# Shaping a nanobody interface against a VWA domain

The starting design is a 125-residue nanobody that rests its third complementarity-determining region (CDR3) against a VWA domain-containing protein from the FCB group of bacteria.

Target sequence: MENKPTNQKTQVFNVIILDRSGSMECIRKAAVDGFNETLAGIKKAQEKFADTQEHFVSLVTFCSCEMRKVFDRVPVAKAHSLTMEDYTPCCCTPLYDAMGFTITAMRNHVKDMDDVTVVVTIITDGMENASKEYDGGSIKSLVEKLRTEGWTFTYMGANQNSVEVASSMSIRNARNFDYSSEG

Starting nanobody: QVQLQESGGGLVQAGGSLRLSCAASGRTSILDVMGWFRKAPGKEREFVAAIRLGSGSTYYADSVKGRFAFSRDNAKNTVYLQMNSLKPEDTAVYYCVAADFVSKAYYYEDYYEYWGQGTQVTVSS

Predicted starting complex, target first:
Amino acid sequence: MENKPTNQKTQVFNVIILDRSGSMECIRKAAVDGFNETLAGIKKAQEKFADTQEHFVSLVTFCSCEMRKVFDRVPVAKAHSLTMEDYTPCCCTPLYDAMGFTITAMRNHVKDMDDVTVVVTIITDGMENASKEYDGGSIKSLVEKLRTEGWTFTYMGANQNSVEVASSMSIRNARNFDYSSEG
Amino acid sequence: QVQLQESGGGLVQAGGSLRLSCAASGRTSILDVMGWFRKAPGKEREFVAAIRLGSGSTYYADSVKGRFAFSRDNAKNTVYLQMNSLKPEDTAVYYCVAADFVSKAYYYEDYYEYWGQGTQVTVSS
């Protein structure tokens, strides 16, 4: 709903966790478009609520070879769209580790802040197959706790089982991104 | 809200012992893991030990295995770290830590949401 007008705006941390494992190659354009549409939505929200909200963007890409912070809490005006050259799928899918490490780092960043909102979007086509530290139970517990603290989670998947996969992690908002022949 | 309070730090000669205490207060029923990290001058914070409160399972950094041991008093929401055979390399500020979910990531700082203010342990030669 509306935030109260103050000299201090509500800080909104938008965290996007983008799978770049090998299976994403066949939907590479859809993945890039999914991120760019998400970013465009955040920029529109910043414009609409400029007096009451300040939006930040974090983008983490992951595969079993690398987990990379492409943006780390940058003001949304300074975040740029990805190109196909920026996004190179490879390797396996440590989804639970990517979520666990990214989410707990943000949790610690915001724990002493007042008037903060965290919005997490996971973009993936695949099933977990490479995590070492976090498992499905750990992620489900973490997400459930953070939802009660006001965090929101969105799952963007590549197949009709996206609702079931999201539900296994206690994520209620799930949708498929368009991976038709627009590539 | 959970608060963690350490005590029992101090100065001890090499080969000696200390017992650290960490008392949890507030919404302690949400806690699943308690543990210890330490920060020596010029070094990054490092994992020392953790205990899973439900099962009692304990985990130790290789550098302290066999020398440090957990115990706890469930009635007081307090864990203890018995530190024996102390070495100058153990000199650090020791932080009590706690997490409200279970994970194998117990040796990573970011896993723990709750941190005490730290207690100094100094081991002289």
């Amino acid at each position: 709903m509306e935030n109260k007008p103050t000299n201090q705006k509500t800080q909104v941390f938008n965290v996007i966790i983008l799978d770049r494992s090998g299976s994403m190659e066949c939907i590479r354009k859809a993945a890039v478009d999914g991120f760019n549409e998400t970013l465009a939505g955040i920029k529109k929200a910043q414009e609409k609520f400029a007096d009451t909200q300040e939006h930040f963007v974090s983008l983490v890409t992951f595969c079993s070879c690398e987990m990379r912070k492409v943006f780390d809490r940058v003001p949304v005006a300074k975040a740029h769209s990805l190109t196909m050259e920026d996004y190179t799928p490879c390797c396996c899918t440590p989804l639970y580790d990517a979520m666990g490490f990214t989410i707990t780092a943000m949790r610690n960043h915001v724990k002493d802040m007042d008037d903060v909102t965290v919005v997490v979007t996971i973009i993936t086509d695949g099933m977990e197959n490479a995590s070492k530290e976090y498992d499905g139970g750990s992620i489900k517990s973490l997400v459930e706790k953070l939802r009660t603290e006001g965090w929101t989670f969105t799952y963007m998947g590549a197949n009709q089982n996206s609702v079931e996969v999201a539900s296994s992690m206690s994520i209620r908002n799930a949708r498929n991104f368009d991976y038709s022949s627009e590539g | 809200q959970v608060q963690l309070q350490e005590s029992g730090g101090g100065l001890v000669q090499a080969g000696g012992s200390l017992r650290l205490s960490c008392a949890a207060s507030g919404r302690t029923s949400i806690l699943d893991v308690m543990g210890w990290f330490r920060k020596a001058p010029g070094k990054e914070r490092e994992f020392v030990a953790a205990i899973r409160l439900g099962s009692g399972s304990t985990y130790y950094a290789d550098s302290v295995k066999g020398r440090f041991a957990f115990s706890r008093d469930n009635a007081k929401n307090t864990v203890y770290l018995q530190m024996n055979s102390l070495k100058p390399e153990d000199t650090a500020v020791y932080y009590c830590v706690a997490a409200d979910f279970v994970s194998k990531a117990y040796y990573y700082e970011d896993y723990y949401e709750y941190w005490g203010q730290g207690t100094q342990v100094t081991v002289s030669s």

Residues are numbered sequentially along each chain, without an antibody numbering scheme. All structures and outcomes here are computed predictions, untested by experiment.

Binder F101 lies against target T104, Y134 and L142, while binder residues 103 to 105 follow the target loop carrying E133 and Y134. Binder Y107 and Y108 also reach target E133. On the target's helices, binder D110 meets T104, A105 and N108, and binder D100 and E113 form salt bridges with R107, although both sit near the acidic target residue E149.

Each variant is made from, and compared with, the best design so far, called the reference.

## 1. D32E

Binder D32 lies in CDR1 and makes no persistent contact with the target. Changing it to glutamate is favored by the calculation, and D32E enters the reference.

The longer side chain keeps its negative charge and still does not engage the target, while the backbone hydrogen bond from binder V102 to target S138 disappears. The contacts do not explain this gain.

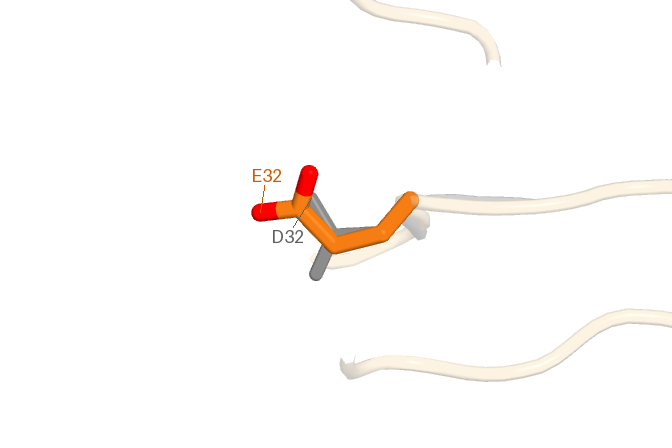
Binder substitution D32E, with the old side chain gray and the new one orange; target residues, blue in close-ups, are too distant to appear here. In every panel, a dashed line is a polar contact in that particular model; the text counts only contacts that most of the models share.

## 2. Y112N

Binder Y112, in CDR3, only grazes target N108. With asparagine in its place, the modelled interface deteriorates sharply, and the reference keeps tyrosine.

Asparagine makes the same marginal contact, so the cause probably lies elsewhere. The large aromatic ring may support the conformation of CDR3 in a way that a small amide cannot.

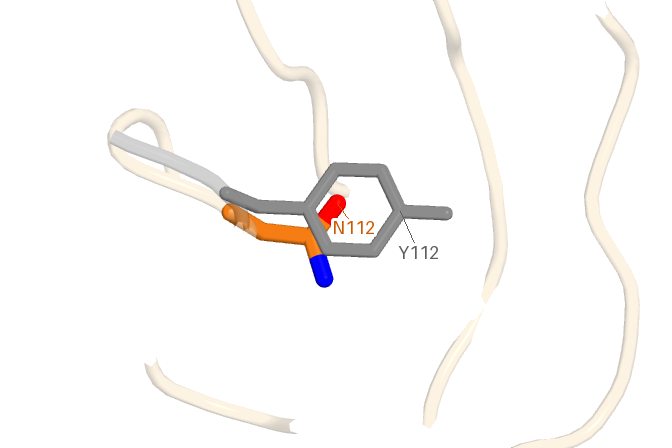
Binder substitution Y112N, with no target residue near enough to draw.

## 3. Y108M

Methionine replaces binder Y108, whose ring lies against target F101 and E133. The result is a predicted loss, and the substitution is dropped.

Methionine still meets target F101 but leaves E133, while binder V102 recovers its bond to target S138. A flexible, unbranched side chain may cover this patch less completely than the ring.

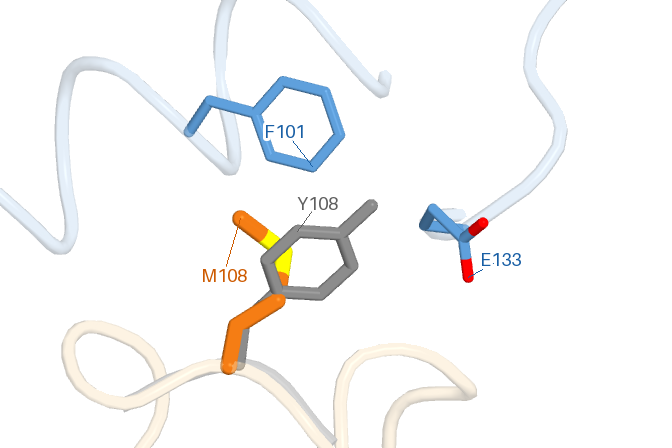
Binder substitution Y108M beside target F101 and E133.

## 4. E113R

Binder E113 rests against target R107 in a salt bridge, makes a backbone hydrogen bond to target K111 and lies near target E149. Reversing its charge with arginine brings a predicted gain, and E113R joins D32E in the reference.

Arginine preserves the packing and the backbone bond, but now pairs with target E149 and faces a like charge in R107. The exchange may pay because binder D100 already offers R107 an acidic partner, whereas E149 previously faced binder acids. Elsewhere, binder V102 regains its bond to target S138, and binder Y107 loses its hydrogen bond to target E133.

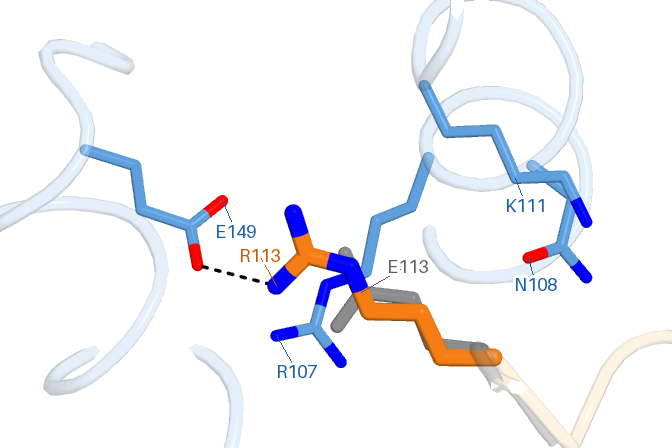
Binder substitution E113R among target R107, N108, K111 and E149.

## 5. V102P

Binder V102, which makes a backbone hydrogen bond to target S138, becomes proline. The calculation has no clear preference, so valine stays.

The bond survives. Proline restricts backbone geometry and lacks an amide hydrogen, so its tolerance suggests that the loop already has a compatible shape and bonds through its carbonyl here.

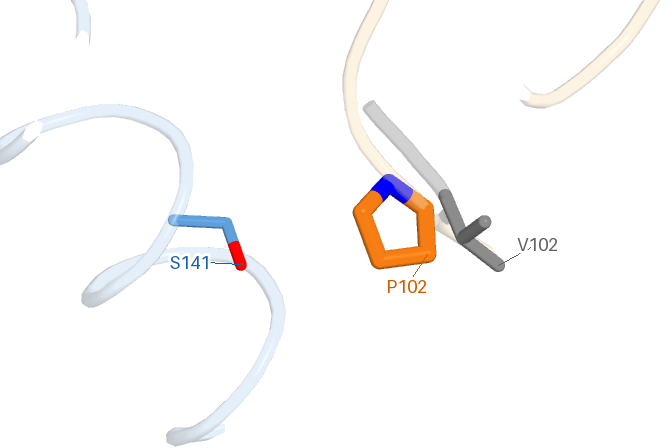
Binder substitution V102P near target S141.

## 6. A105G

The methyl group of binder A105 sits against target Y134, and glycine removes it. This variant is strongly disfavored by the calculation and is set aside.

Glycine loses the contact with target Y134 and only brushes E133. Binder Y107 regains its hydrogen bond to target E133, without rescuing the design. Lost packing and a more flexible backbone may both contribute.

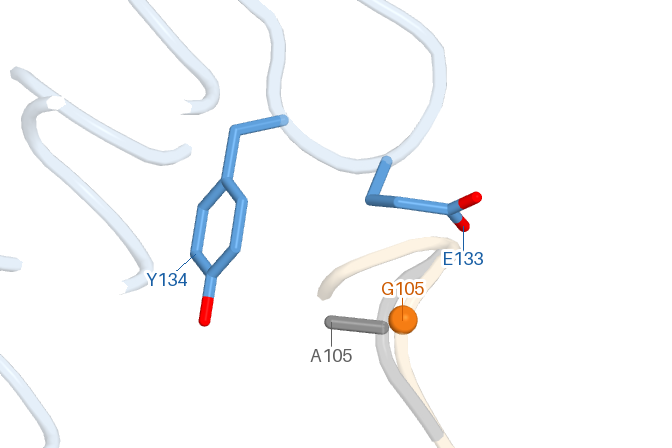
Binder substitution A105G beside target E133 and Y134.

## 7. A105L

Leucine puts a larger hydrophobic group where binder A105 meets target Y134. A large predicted loss follows, and alanine is retained.

The model cannot place this nanobody reliably, so no new contacts can be assigned. Together with the glycine result, this suggests a space that suits a methyl group but cannot hold leucine.

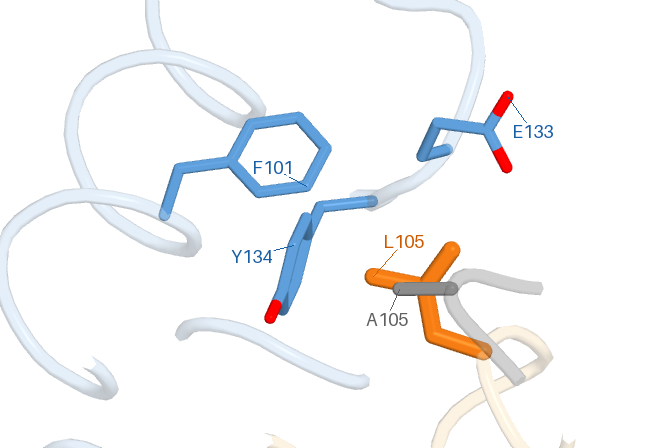
Binder substitution A105L with target F101, E133 and Y134.

## 8. V102P+Y106F+R113Y

Three binder residues change together. V102 makes a backbone bond to target S138, Y106 has no lasting target contact, and R113 lies against target R107, bonds through its backbone to K111 and pairs with E149. The modelled interface improves, and all three substitutions pass into the reference.

Binder P102 keeps the bond to target S138, and binder F106 remains unengaged. Binder Y113 gives up the salt bridge but lies against both target R107 and K111, keeping the backbone bond. Binder D100 trades its backbone bond to target K145 for a salt bridge with it.

A neutral ring can cover the hydrocarbon portions of arginine and lysine without charge repulsion. That is a plausible contribution, but this variant cannot assign the gain to any one substitution.

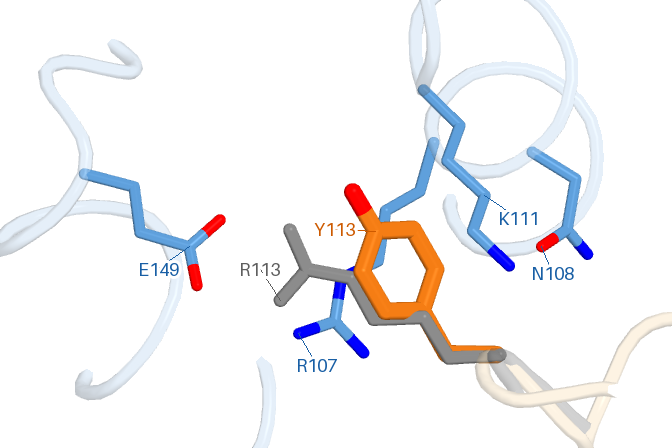
Binder substitution R113Y among target R107, N108, K111 and E149.

## 9. P102V

Binder P102, with its backbone bond to target S138, reverts to valine. The prediction is essentially unchanged, and the reference keeps proline.

Valine makes only glancing contact with target S138, and the salt bridge from binder D100 to target K145 is lost. Neither interaction therefore seems decisive, and the preceding gain probably does not depend on proline.

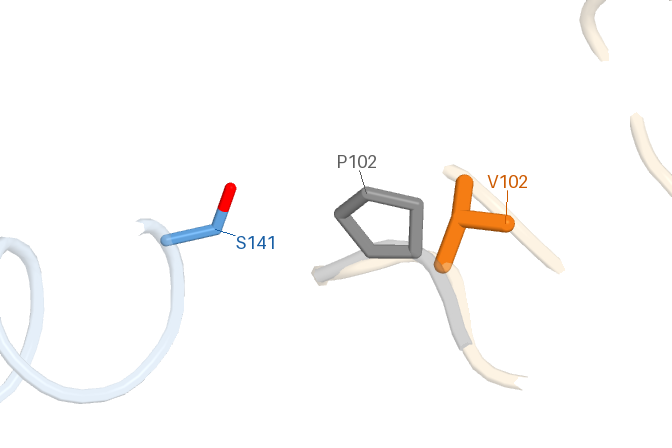
Binder substitution P102V near target S141.

## 10. A105S

In the current reference, binder A105 nestles against target E133 and Y134 and shares a backbone-to-backbone hydrogen bond with E133. Serine, which adds a hydroxyl, is disfavored by the calculation and is not adopted.

Serine touches target E133 and hydrogen-bonds to it, but the bond between backbones and the Y134 contact are gone. The new polar interaction seems a poor exchange for alanine's close nonpolar fit.

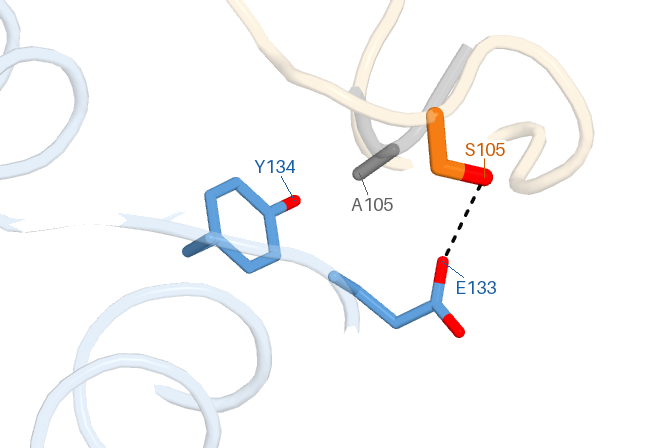
Binder substitution A105S beside target E133 and Y134.

## 11. Y112P

Proline replaces binder Y112, which lightly contacts target N108. The predicted loss is large, leaving the reference unchanged.

No dependable binding arrangement emerges. Proline both removes the aromatic ring and constrains the backbone, and either change could disturb the shape of CDR3.

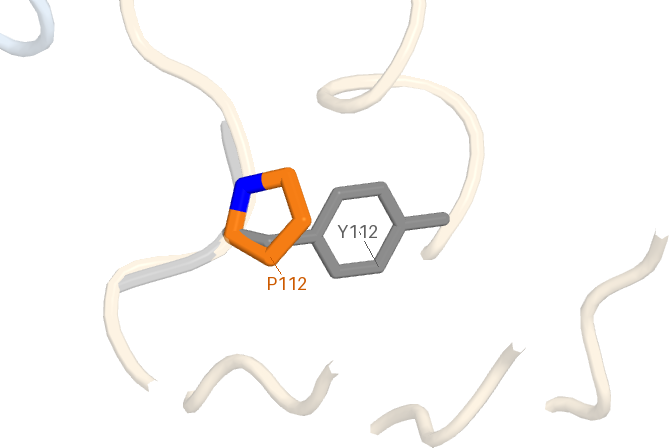
Binder substitution Y112P laid onto the reference pose, with no target residue close enough to show.

## 12. Y108H

Histidine offers a smaller ring where binder Y108 meets target F101 and E133. The modelled interface holds about level, and tyrosine remains.

Histidine maintains both contacts, which methionine did not. Reaching both target residues may matter more than tyrosine's hydroxyl or exact size.

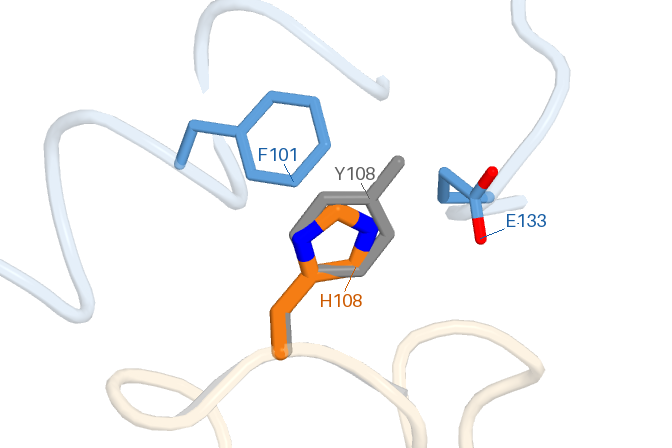
Binder substitution Y108H beside target F101 and E133.

## 13. Y108I

The same binder tyrosine, lying against target F101 and E133, now becomes the branched, aliphatic isoleucine. The calculation finds neither a clear gain nor a clear loss, so the reference stands.

Isoleucine also reaches both residues. Binder Y107 gains packing and a hydrogen bond with target E133, binder D110 gains a hydrogen bond to target N108, and binder K104 loses its backbone bond to target E133. Aromaticity appears dispensable here, although these neighboring adjustments may compensate.

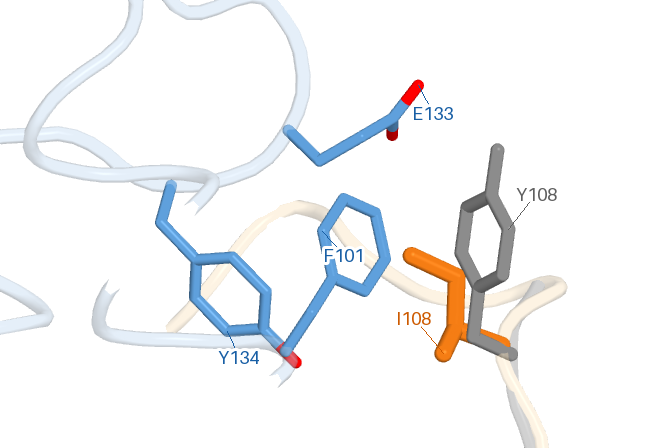
Binder substitution Y108I with target F101, E133 and Y134.

## 14. Y111D

Binder Y111, which just skims target Y134, is changed to aspartate. The modelled interface deteriorates greatly, and the variant is discarded.

Aspartate rests against target Y134 and hydrogen-bonds to it, and binder K104 gains a salt bridge with target D135. However, binder P102 loses its bond to target S138, and binder S103 loses both its bond to the target E133 backbone and its contact with Y134. The tyrosine may help position this stretch of CDR3, so that the new contacts come at the cost of the loop's overall fit.

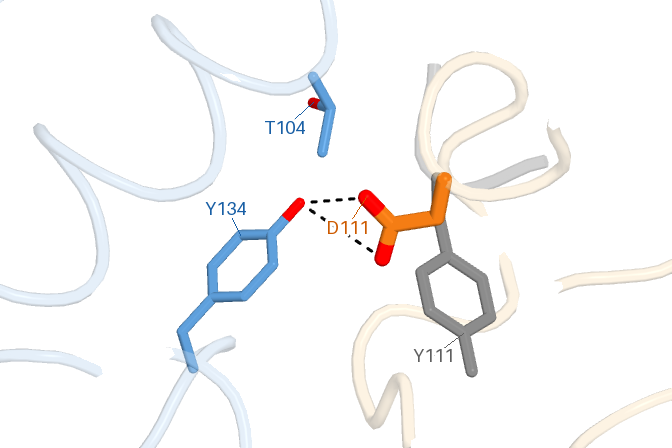
Binder substitution Y111D near target T104 and Y134.

## 15. Y112Q

Glutamine, a longer amide than asparagine, replaces binder Y112 at its slight contact with target N108. The calculation strongly disfavors it, and tyrosine is kept.

The nanobody's placement becomes uncertain. Since glutamine imposes none of proline's backbone restrictions, removal of the tyrosine side chain is the simplest shared explanation for the losses at this position.

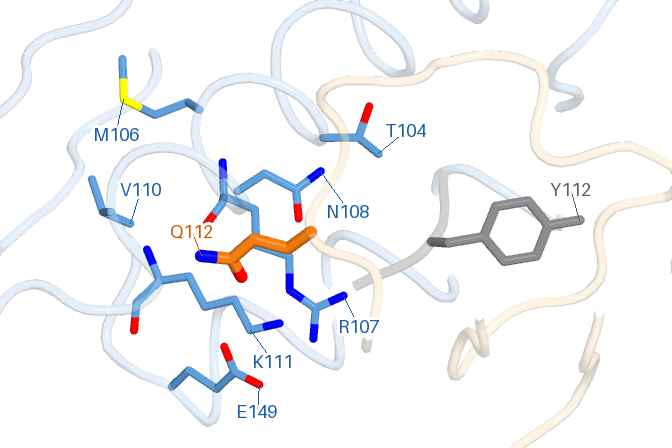
Binder substitution Y112Q laid onto the reference pose, with target residues including R107, N108 and K111.

## 16. Y113Q

Binder Y113 lies along target R107 and K111, with a backbone bond to the latter. Substituting glutamine gives a predicted loss, so the reference is retained.

Glutamine keeps the contact with target R107 but loses both interactions with K111. The salt bridge from binder D100 to target K145 also disappears, but it did so without evident cost in variant 9. Separation from K111 is thus the likelier cause.

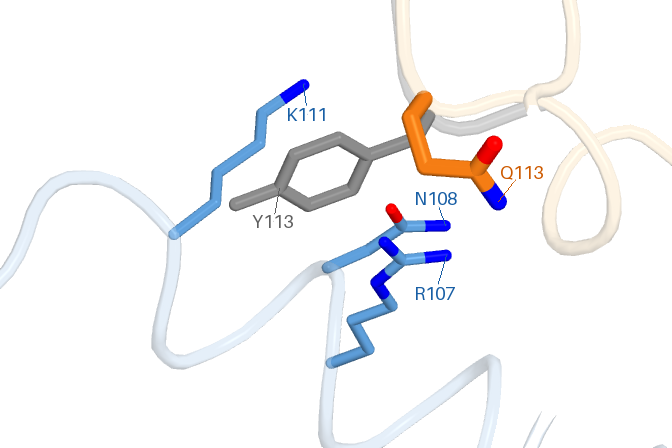
Binder substitution Y113Q beside target R107, N108 and K111.

## 17. Y113F

Phenylalanine removes only the hydroxyl from binder Y113, the ring against target R107 and K111. The two designs fare about equally in the calculation, and tyrosine stays.

The packing and the backbone bond to target K111 persist. Set beside the glutamine result, this points to the ring as the useful part of the side chain.

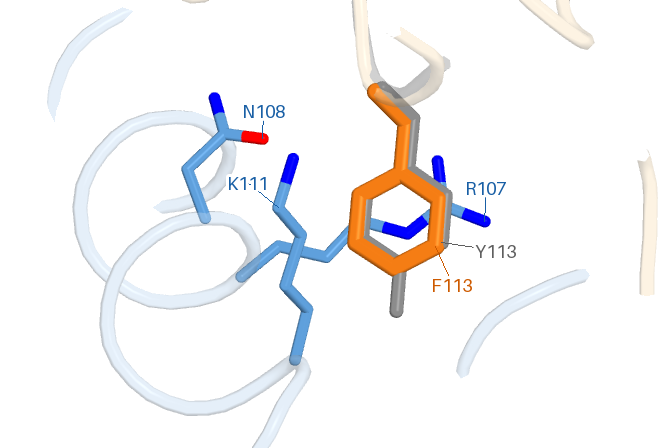
Binder substitution Y113F beside target R107, N108 and K111.

## 18. Y108R+Y111E+Y112D

Charged residues replace three binder tyrosines: Y108, which lies against target F101 and E133, and Y111 and Y112, which graze target Y134 and N108 respectively. The outcome is a large predicted loss, and none is carried forward.

The model finds no trustworthy arrangement for the complex. Earlier variants make binder positions 111 and 112 likely contributors, but the three effects cannot be separated.

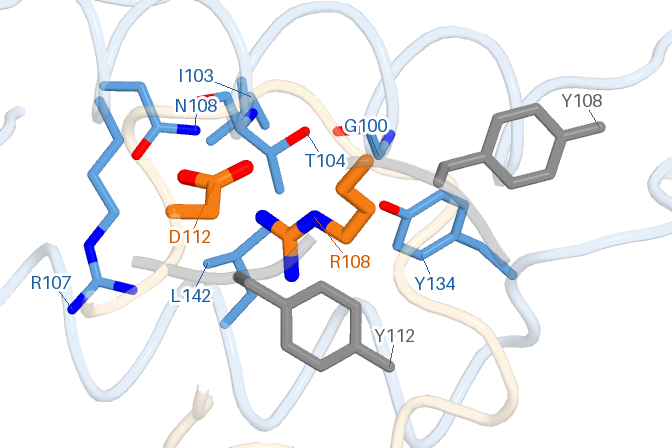
Binder substitutions Y108R and Y112D laid onto the reference pose, with target residues including T104, R107, N108 and Y134.

## The resulting design and what the target favors

The best design is variant 8, which carries D32E+V102P+Y106F+E113Y relative to the start. It shows a large predicted gain over the starting nanobody, and its interface is modelled with confidence.

Final sequence: QVQLQESGGGLVQAGGSLRLSCAASGRTSILEVMGWFRKAPGKEREFVAAIRLGSGSTYYADSVKGRFAFSRDNAKNTVYLQMNSLKPEDTAVYYCVAADFPSKAFYYEDYYYYWGQGTQVTVSS

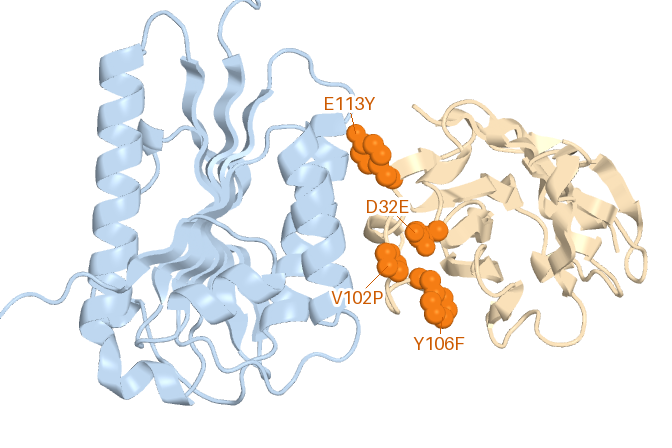
The whole final complex, with the target pale blue, the binder pale orange and the side chains that differ from the start shown as orange spheres.

CDR3 carries the predicted interface. Binder D100 supplies an acid for target R107 and K145, and binder F101 a hydrophobic ring for target T104, Y134 and L142. Binder residues 103 to 105 hydrogen-bond to the backbone of target E133, and binder D110 rests on the helix bearing target N108. Of these binder positions only 105 is varied, so the others' roles are inferred from structure alone.

The predictions favor alanine at binder position 105, an aromatic ring at 113 to lie across target R107 and K111, and a side chain at 108 that reaches both target F101 and E133, as tyrosine, histidine and isoleucine do. Binder position 102 accepts valine or proline. Glutamate is preferred to aspartate at 32 for no evident reason, and phenylalanine at 106 is never tested alone.

The predictions argue against glycine, serine or leucine at binder position 105, methionine at 108 and glutamine at 113. They also strongly favor keeping binder Y111 and Y112, which make little contact with the target but may hold CDR3 in the shape that fits it.